Designing a minibinder against the endoribonuclease VapD

The target was the bacterial endoribonuclease VapD: MAAAGLKGELAMAKYAIAFDLDTDTLSKTYTGNSHTNAYTDIKNTLEKYGFIRQQGSVYFGNETVDAVKTVMAARKLASKYEWFEPSVRDIRMLRIEDDNDLMVAFRDDD

The starting design was an 80-residue minibinder: MSRRFLEKFKAMVLKVGEDTWFVIVFDKNGRTYFLEYDEDTGELRNSSRRKDISRELEEFIEFLREALARFVRKRRRLRQ

Backbone model:
Amino acid sequence: MAAAGLKGELAMAKYAIAFDLDTDTLSKTYTGNSHTNAYTDIKNTLEKYGFIRQQGSVYFGNETVDAVKTVMAARKLASKYEWFEPSVRDIRMLRIEDDNDLMVAFRDDD
Amino acid sequence: MSRRFLEKFKAMVLKVGEDTWFVIVFDKNGRTYFLEYDEDTGELRNSSRRKDISRELEEFIEFLREALARFVRKRRRLRQ
């Protein structure tokens, strides 16, 4: 086991889903007590397709995720949750070629 | 304090093509903006469906463009 290197191994992600929800529409269409639970519903569904939340509304697929599985995950969200399609303003499938730690560039901005 | 970018914005940067980076910006209200950076031209353009971009966000985007330009130069030097 290479325990010390596990954090950097997310560089192997091949696909990501990123989305932008219209919170006004979401608050009007979501059937639960609080529309913030919609983000939990999305997380639970995407995780079943091998996606892991990175930040906000961005999810990276694990090594098993290809383009077809990514599309199927988006379709599942739309079919499972009647509030998803009307609330999503923008959704992107991204094929990742390389990820490098950009934090070095941000730290040099002093 | 209202001008500190890190209190108002977060960003993720992903290389999605040979010379192209995809940039995702989040504001404090949960809005998400999508931008594309071209290594060859040095341009960071807004490809988001959100049309209204505040002055603060414009300033943050320029900050990101400058940071990306520096990072790309460093990355290319290390790859020689």

At the site, three binder strands lay against the target. Binder M12, L14, I24 and F26 covered a patch around target Q55, V58 and F60, while binder F34 rested on target A18, F19, D90 and R92. A binder loop reached target D20 and R89, and the second helix lay over target L102, A105 and F106. All structures and outcomes here were computed, not measured. Each candidate was made by mutating the incumbent, the best binder so far, and was compared with it.

S48->W, in the binder loop, was predicted to be deleterious. Serine had only grazed target D90 and R92, and the much larger tryptophan merely grazed D90. Binder E36 gained a salt bridge to target R92, but binder R49 lost its hydrogen bond to the target R89 backbone, and binder R50 its salt bridge to target D20. The bulky ring probably disturbed its neighbours.

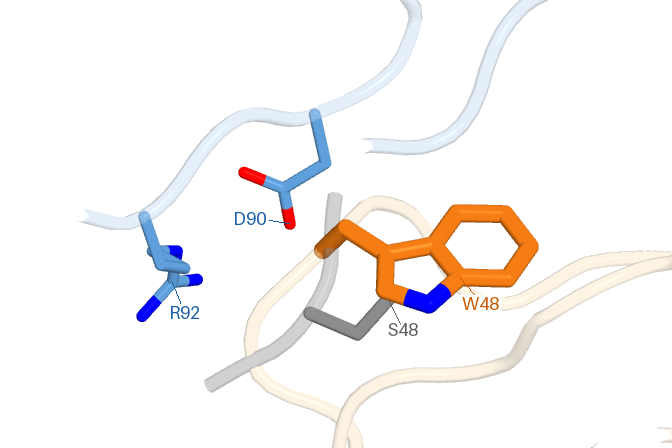
S48->W near target D90 and R92, with the old side chain gray, the new one orange and target residues blue. Here and below, any dashes link polar atoms that lie close in one sampled model; only those that persist from model to model count as bonds in the text.

K15->V/F34->G/F71->R was predicted to be strongly deleterious, and the binder could not be placed reliably. Binder K15 had paired its backbone with target E97 and D98, while the two phenylalanines had supplied packing from the third strand and second helix. Removing both rings was a plausible cause, although the three effects could not be separated.

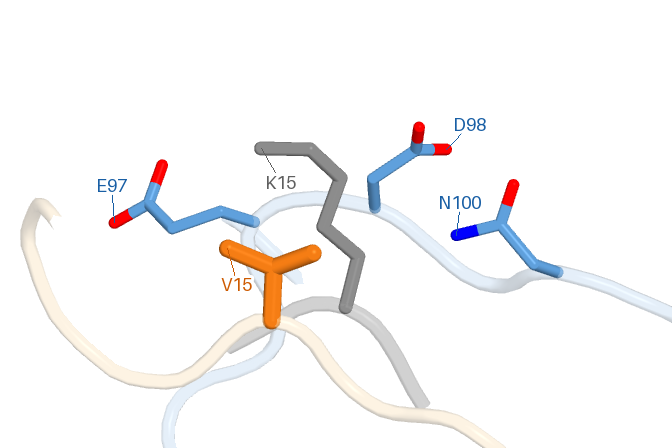
K15->V with target E97, D98 and N100.

The prediction for M12->I, in the first strand, was neutral. Methionine had reached target Q54, Q55, V58 and F60, whereas the shorter, branched isoleucine kept only V58. That wider reach was apparently dispensable, and the starting design remained the incumbent.

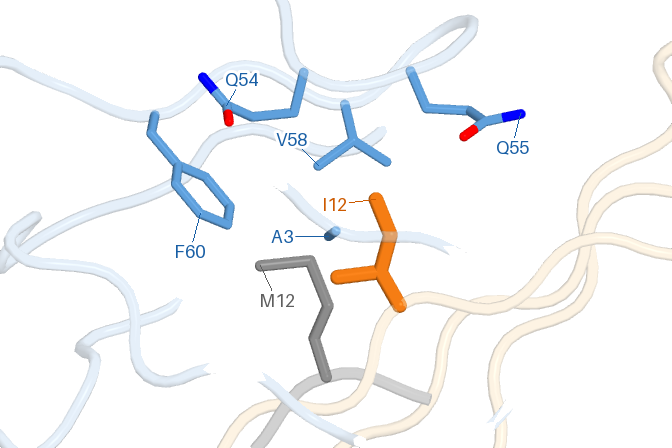
M12->I with target Q54, Q55, V58 and F60.

F26->Q/E66->R/A67->M was also predicted to be neutral. In the second strand, position 26 traded packing against target Q55 and V58 for a hydrogen bond to target S57. In the second helix, methionine added target L102 to the existing contact with F106, while position 66 made no lasting contact in either form. These changes may have been individually small or may have cancelled.

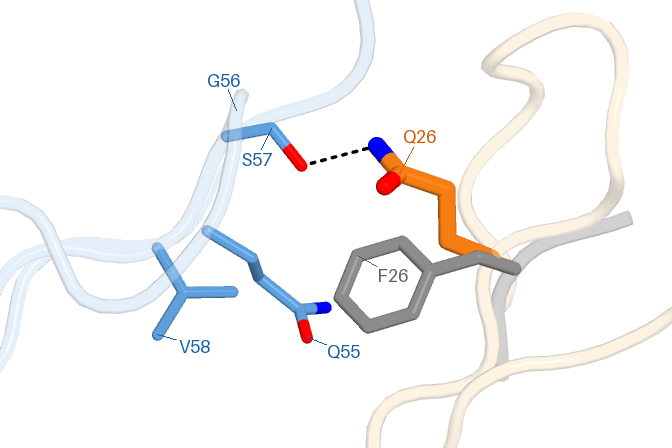
F26->Q with target Q55, S57 and V58.

The candidate carrying V16->D was predicted to be deleterious, with no dependable placement on the target. This first-strand valine had lightly touched target L94, R95 and E97. Aspartate is a poor strand former and could have been repelled by E97, but both explanations remained inferences.

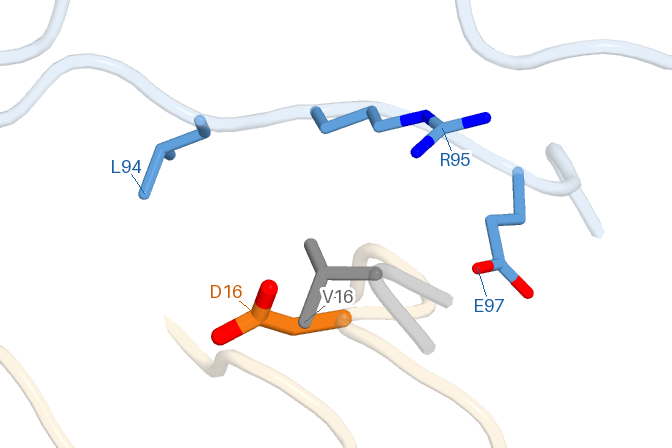
V16->D with target L94, R95 and E97.

For R49->P/L68->D/K74->R, the prediction was strongly deleterious, again without a trustworthy complex. Proline could not reproduce the loop arginine's hydrogen bond to the target R89 backbone, and aspartate put a charge where a helix leucine had met target L102. Either seemed more damaging than the conservative change at binder K74, which had only brushed target V104, but none was tested alone.

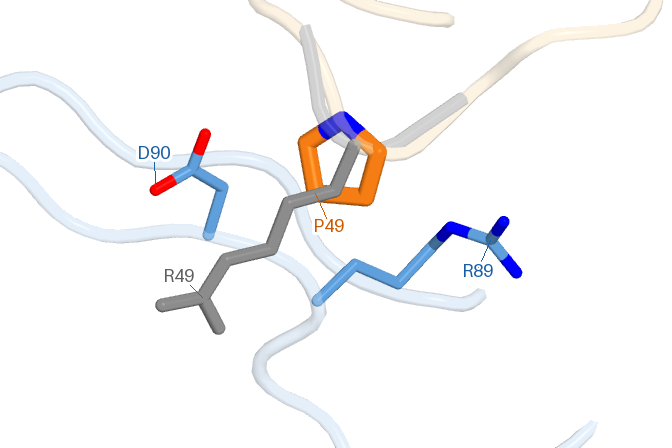
R49->P with target R89 and D90.

F71->A, in the second helix, was predicted to be beneficial. The ring had lain against target N100, L102 and A105, whereas alanine met L102 and F106. Other contacts rearranged: binder K15 now leaned on target E97 and N100 instead of D98, and binder S47 gained a hydrogen bond to target R92. A small side chain may have let the helices settle together more comfortably. This candidate became the incumbent.

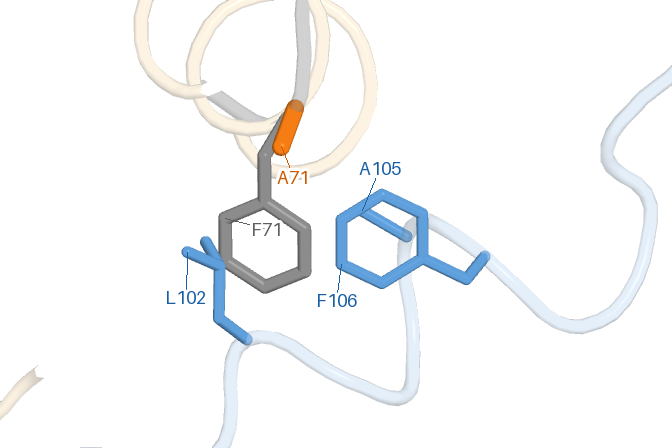
F71->A with target L102, A105 and F106, the old binder laid onto the new pose.

L6->R, in the first helix, was predicted to be beneficial and was carried forward with A71. Neither leucine nor arginine held a steady contact with the target. Elsewhere, binder W21 and K74 lost their packing against target N100 and D108, respectively. The contacts did not explain the gain.

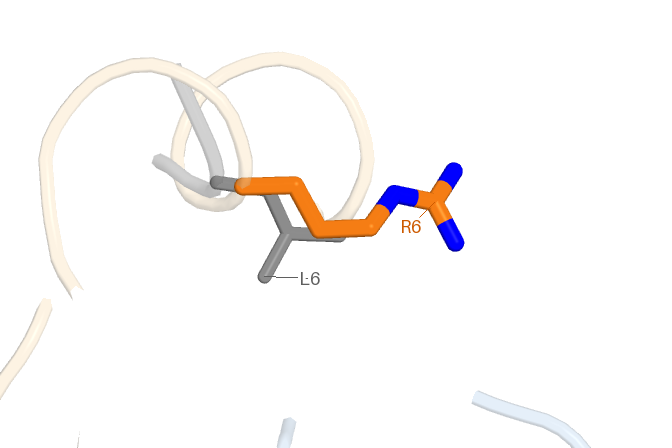
L6->R, with no target residue close enough to be drawn.

F34->Y added one hydroxyl to the third strand and was predicted to be strongly deleterious. Tyrosine still lay against target A18, D90 and R92, but a hydrogen bond to the target F19 backbone replaced packing on that residue. Meanwhile, binder T32 and K15 lost backbone hydrogen bonds to target D20 and N100, respectively. Accommodating the hydroxyl probably cost more than its new bond returned.

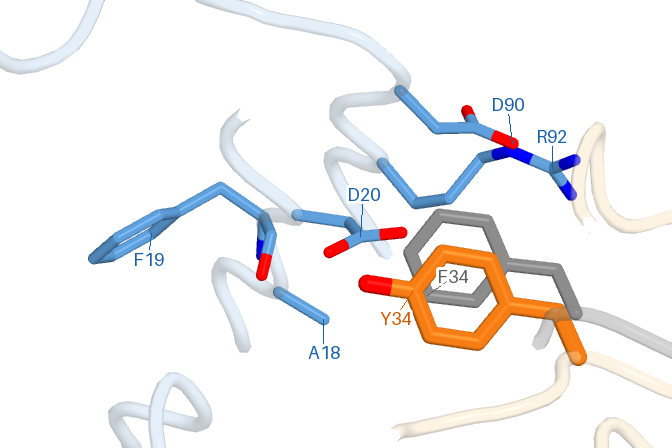
F34->Y with target A18, F19, D20, D90 and R92.

In the second helix, R75->Y was predicted to be deleterious. The incumbent's arginine had formed a salt bridge with target D99, hydrogen-bonded to its backbone and leaned on target L102. Tyrosine kept a bond to that backbone and packed against D99, but could not pair with its charge. Binder K15 also lost contacts with target D99 and N100.

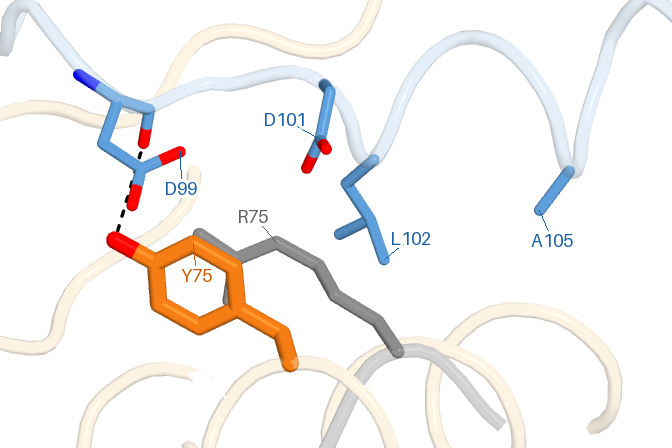
R75->Y with target D99, D101 and L102.

R75->L, at the same position, was predicted to be strongly deleterious. Leucine made no persistent target contact, the same binder K15 contacts disappeared, and binder S47 lost a hydrogen bond to target R92. The series suggested that both charge and hydrogen bonding mattered: arginine offered both, tyrosine one and leucine neither.

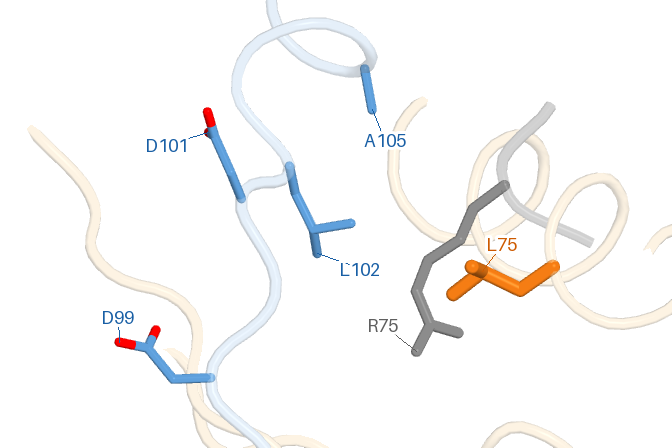
R75->L with target D99, D101 and L102.

M12->R/T32->I/A71->F was predicted to be strongly deleterious, and the binder shifted on the target. Binder R12 gained a salt bridge to target D99 but left the hydrophobic V58. In the third strand, isoleucine lost threonine's hydrogen bonds to target D20 and S57, and the helix regained the ring whose removal had helped. Any of these could have contributed, and the new salt bridge did not compensate.

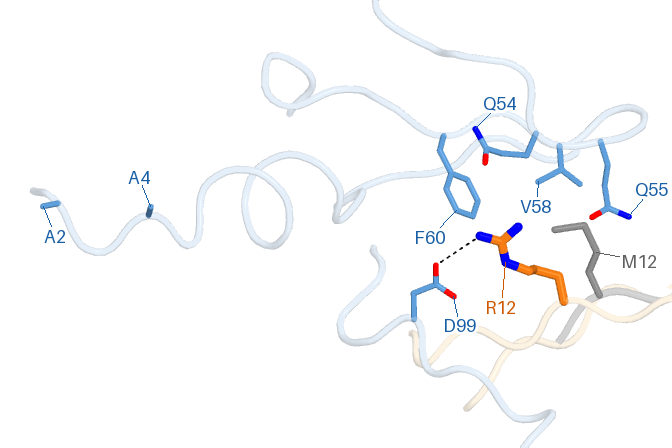
M12->R with target V58, F60 and D99.

M12->I/F26->I/S47->V was predicted to be beneficial, and all three mutations entered the incumbent. Binder I12 retained target V58 and F60, while binder I26 kept target Q55 and gave up V58. In the loop, valine preserved the backbone hydrogen bond to target R92 but lost the one from serine's hydroxyl. Binder K10 gained a hydrogen bond to target Q55, and binder T32 gained packing against target F19. Beta-branched residues favor extended backbones, which may have helped, but no single mutation could be credited.

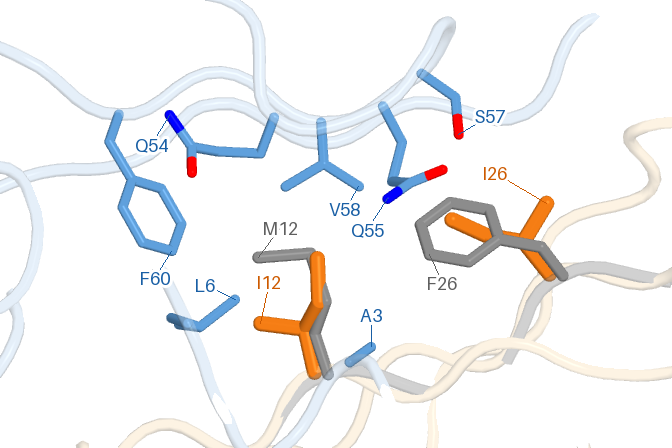
M12->I and F26->I with target Q55, V58 and F60.

The prediction for F22->Y, in the second strand, was deleterious. Phenylalanine had rested against target R92 and L94. Tyrosine kept L94 but exchanged packing on R92 for a hydrogen bond. A hydroxyl gives up bonds to water on entering an interface, so the new bond may not have repaid the lost packing.

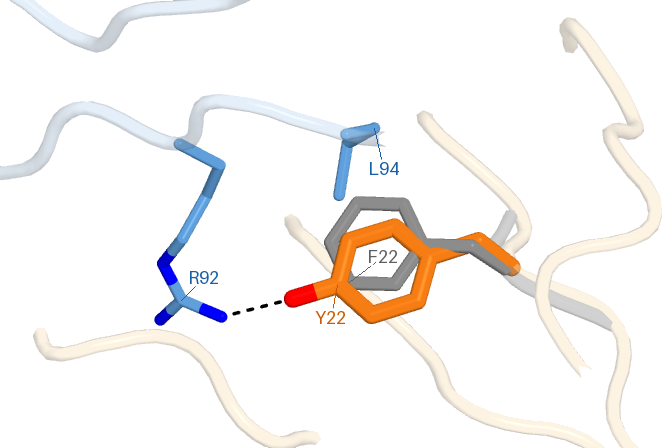
F22->Y with target R92 and L94.

G30->E, in the third strand, was predicted to be neutral and was not kept. Glycine had just brushed target D20, and glutamate added only glancing contacts with target Y39, G56 and S57. Binder R75 lost a hydrogen bond to the target D101 backbone. Position 30 seemed to have room for a side chain without rewarding this one.

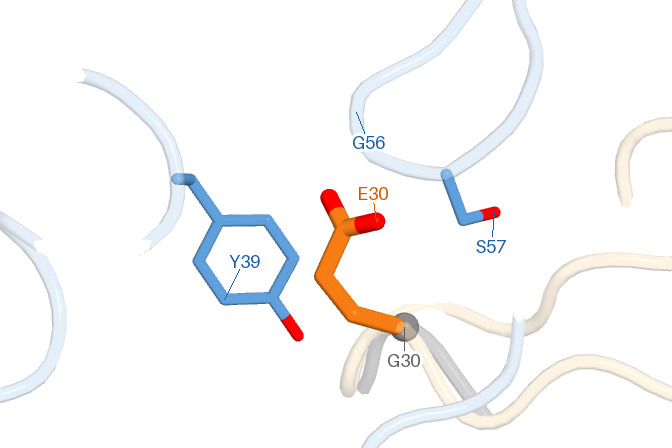
G30->E with target Y39, G56 and S57.

I12->M/V47->A/A71->F was predicted to be deleterious. Methionine added a contact with target Q54, and alanine kept the loop's backbone bond to target R92. Phenylalanine, however, met target D101 instead of L102 and F106. Binder K74 lost target A105, and binder R75 lost its bonds to the target D99 and D101 backbones. Bulk at position 71 was the likeliest cause, given the earlier single mutation there.

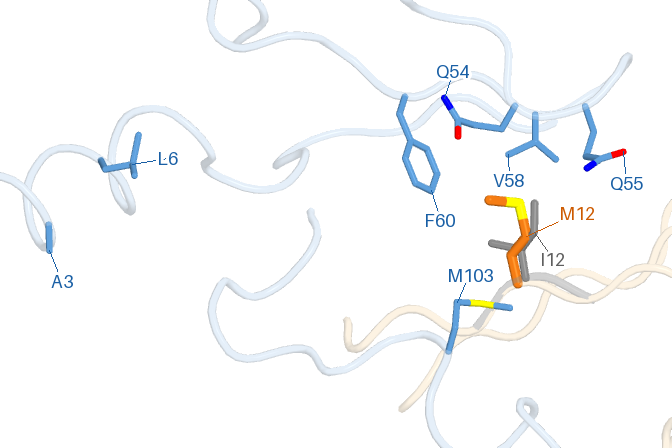
I12->M with target Q54, V58 and F60.

A11->P, in the first strand, was predicted to be neutral, leaving the incumbent in place. Neither residue engaged the target steadily. Neighbouring binder K10 switched to bonding target Q55 through its backbone, and binder I12 gained packing there, while binder R75 lost its bond to target D101. Proline often disrupts strands, but small rearrangements apparently absorbed it here.

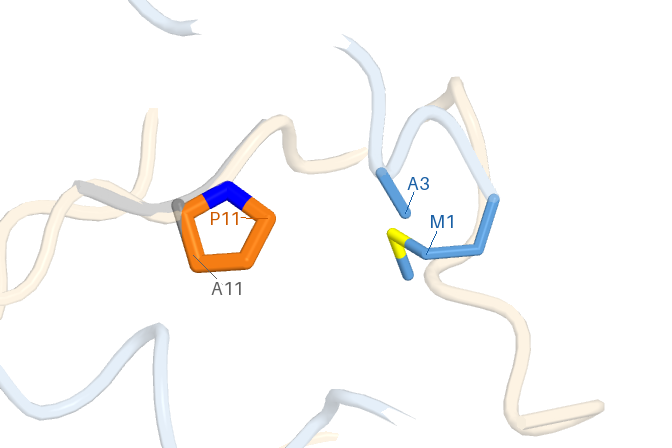
A11->P with target M1 and A3.

The best design overall carried L6->R/M12->I/F26->I/S47->V/F71->A, a set predicted to be strongly beneficial relative to the start, and its interface was modelled with confidence. Its sequence was: MSRRFREKFKAIVLKVGEDTWFVIVIDKNGRTYFLEYDEDTGELRNVSRRKDISRELEEFIEFLREALARAVRKRRRLRQ

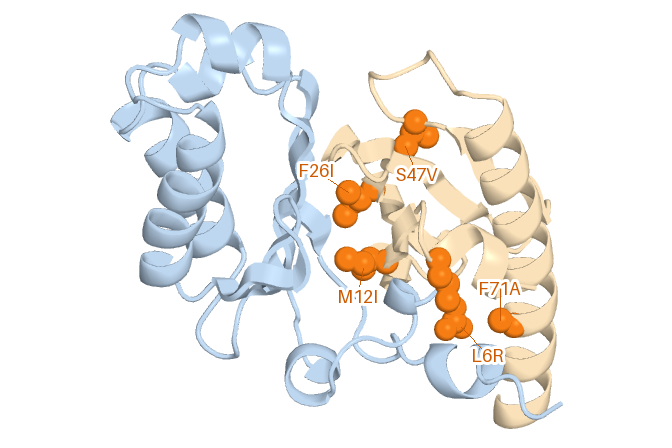
The final complex, with the target pale blue, the binder pale orange and side chains that differ from the start as orange spheres.

Taken together, the predictions favored hydrophobic binder strands supported by backbone hydrogen bonds. Binder I12, L14 and I24 covered target V58 and F60, binder I26 met target Q55, and binder F22 and F34 lay against target R92 and its neighbours. The backbones of binder K15, T32, V47 and R49 bonded to target E97, D20, R92 and D90, respectively, and binder R50 paired with the charge of target D20. In the second helix, the predictions favored a small residue at 71, facing target L102 and F106, and arginine at 75, facing target D99. They disfavored tyrosine at binder positions 22 and 34, aspartate at 16, tryptophan at 48, phenylalanine at 71 and both uncharged replacements at 75.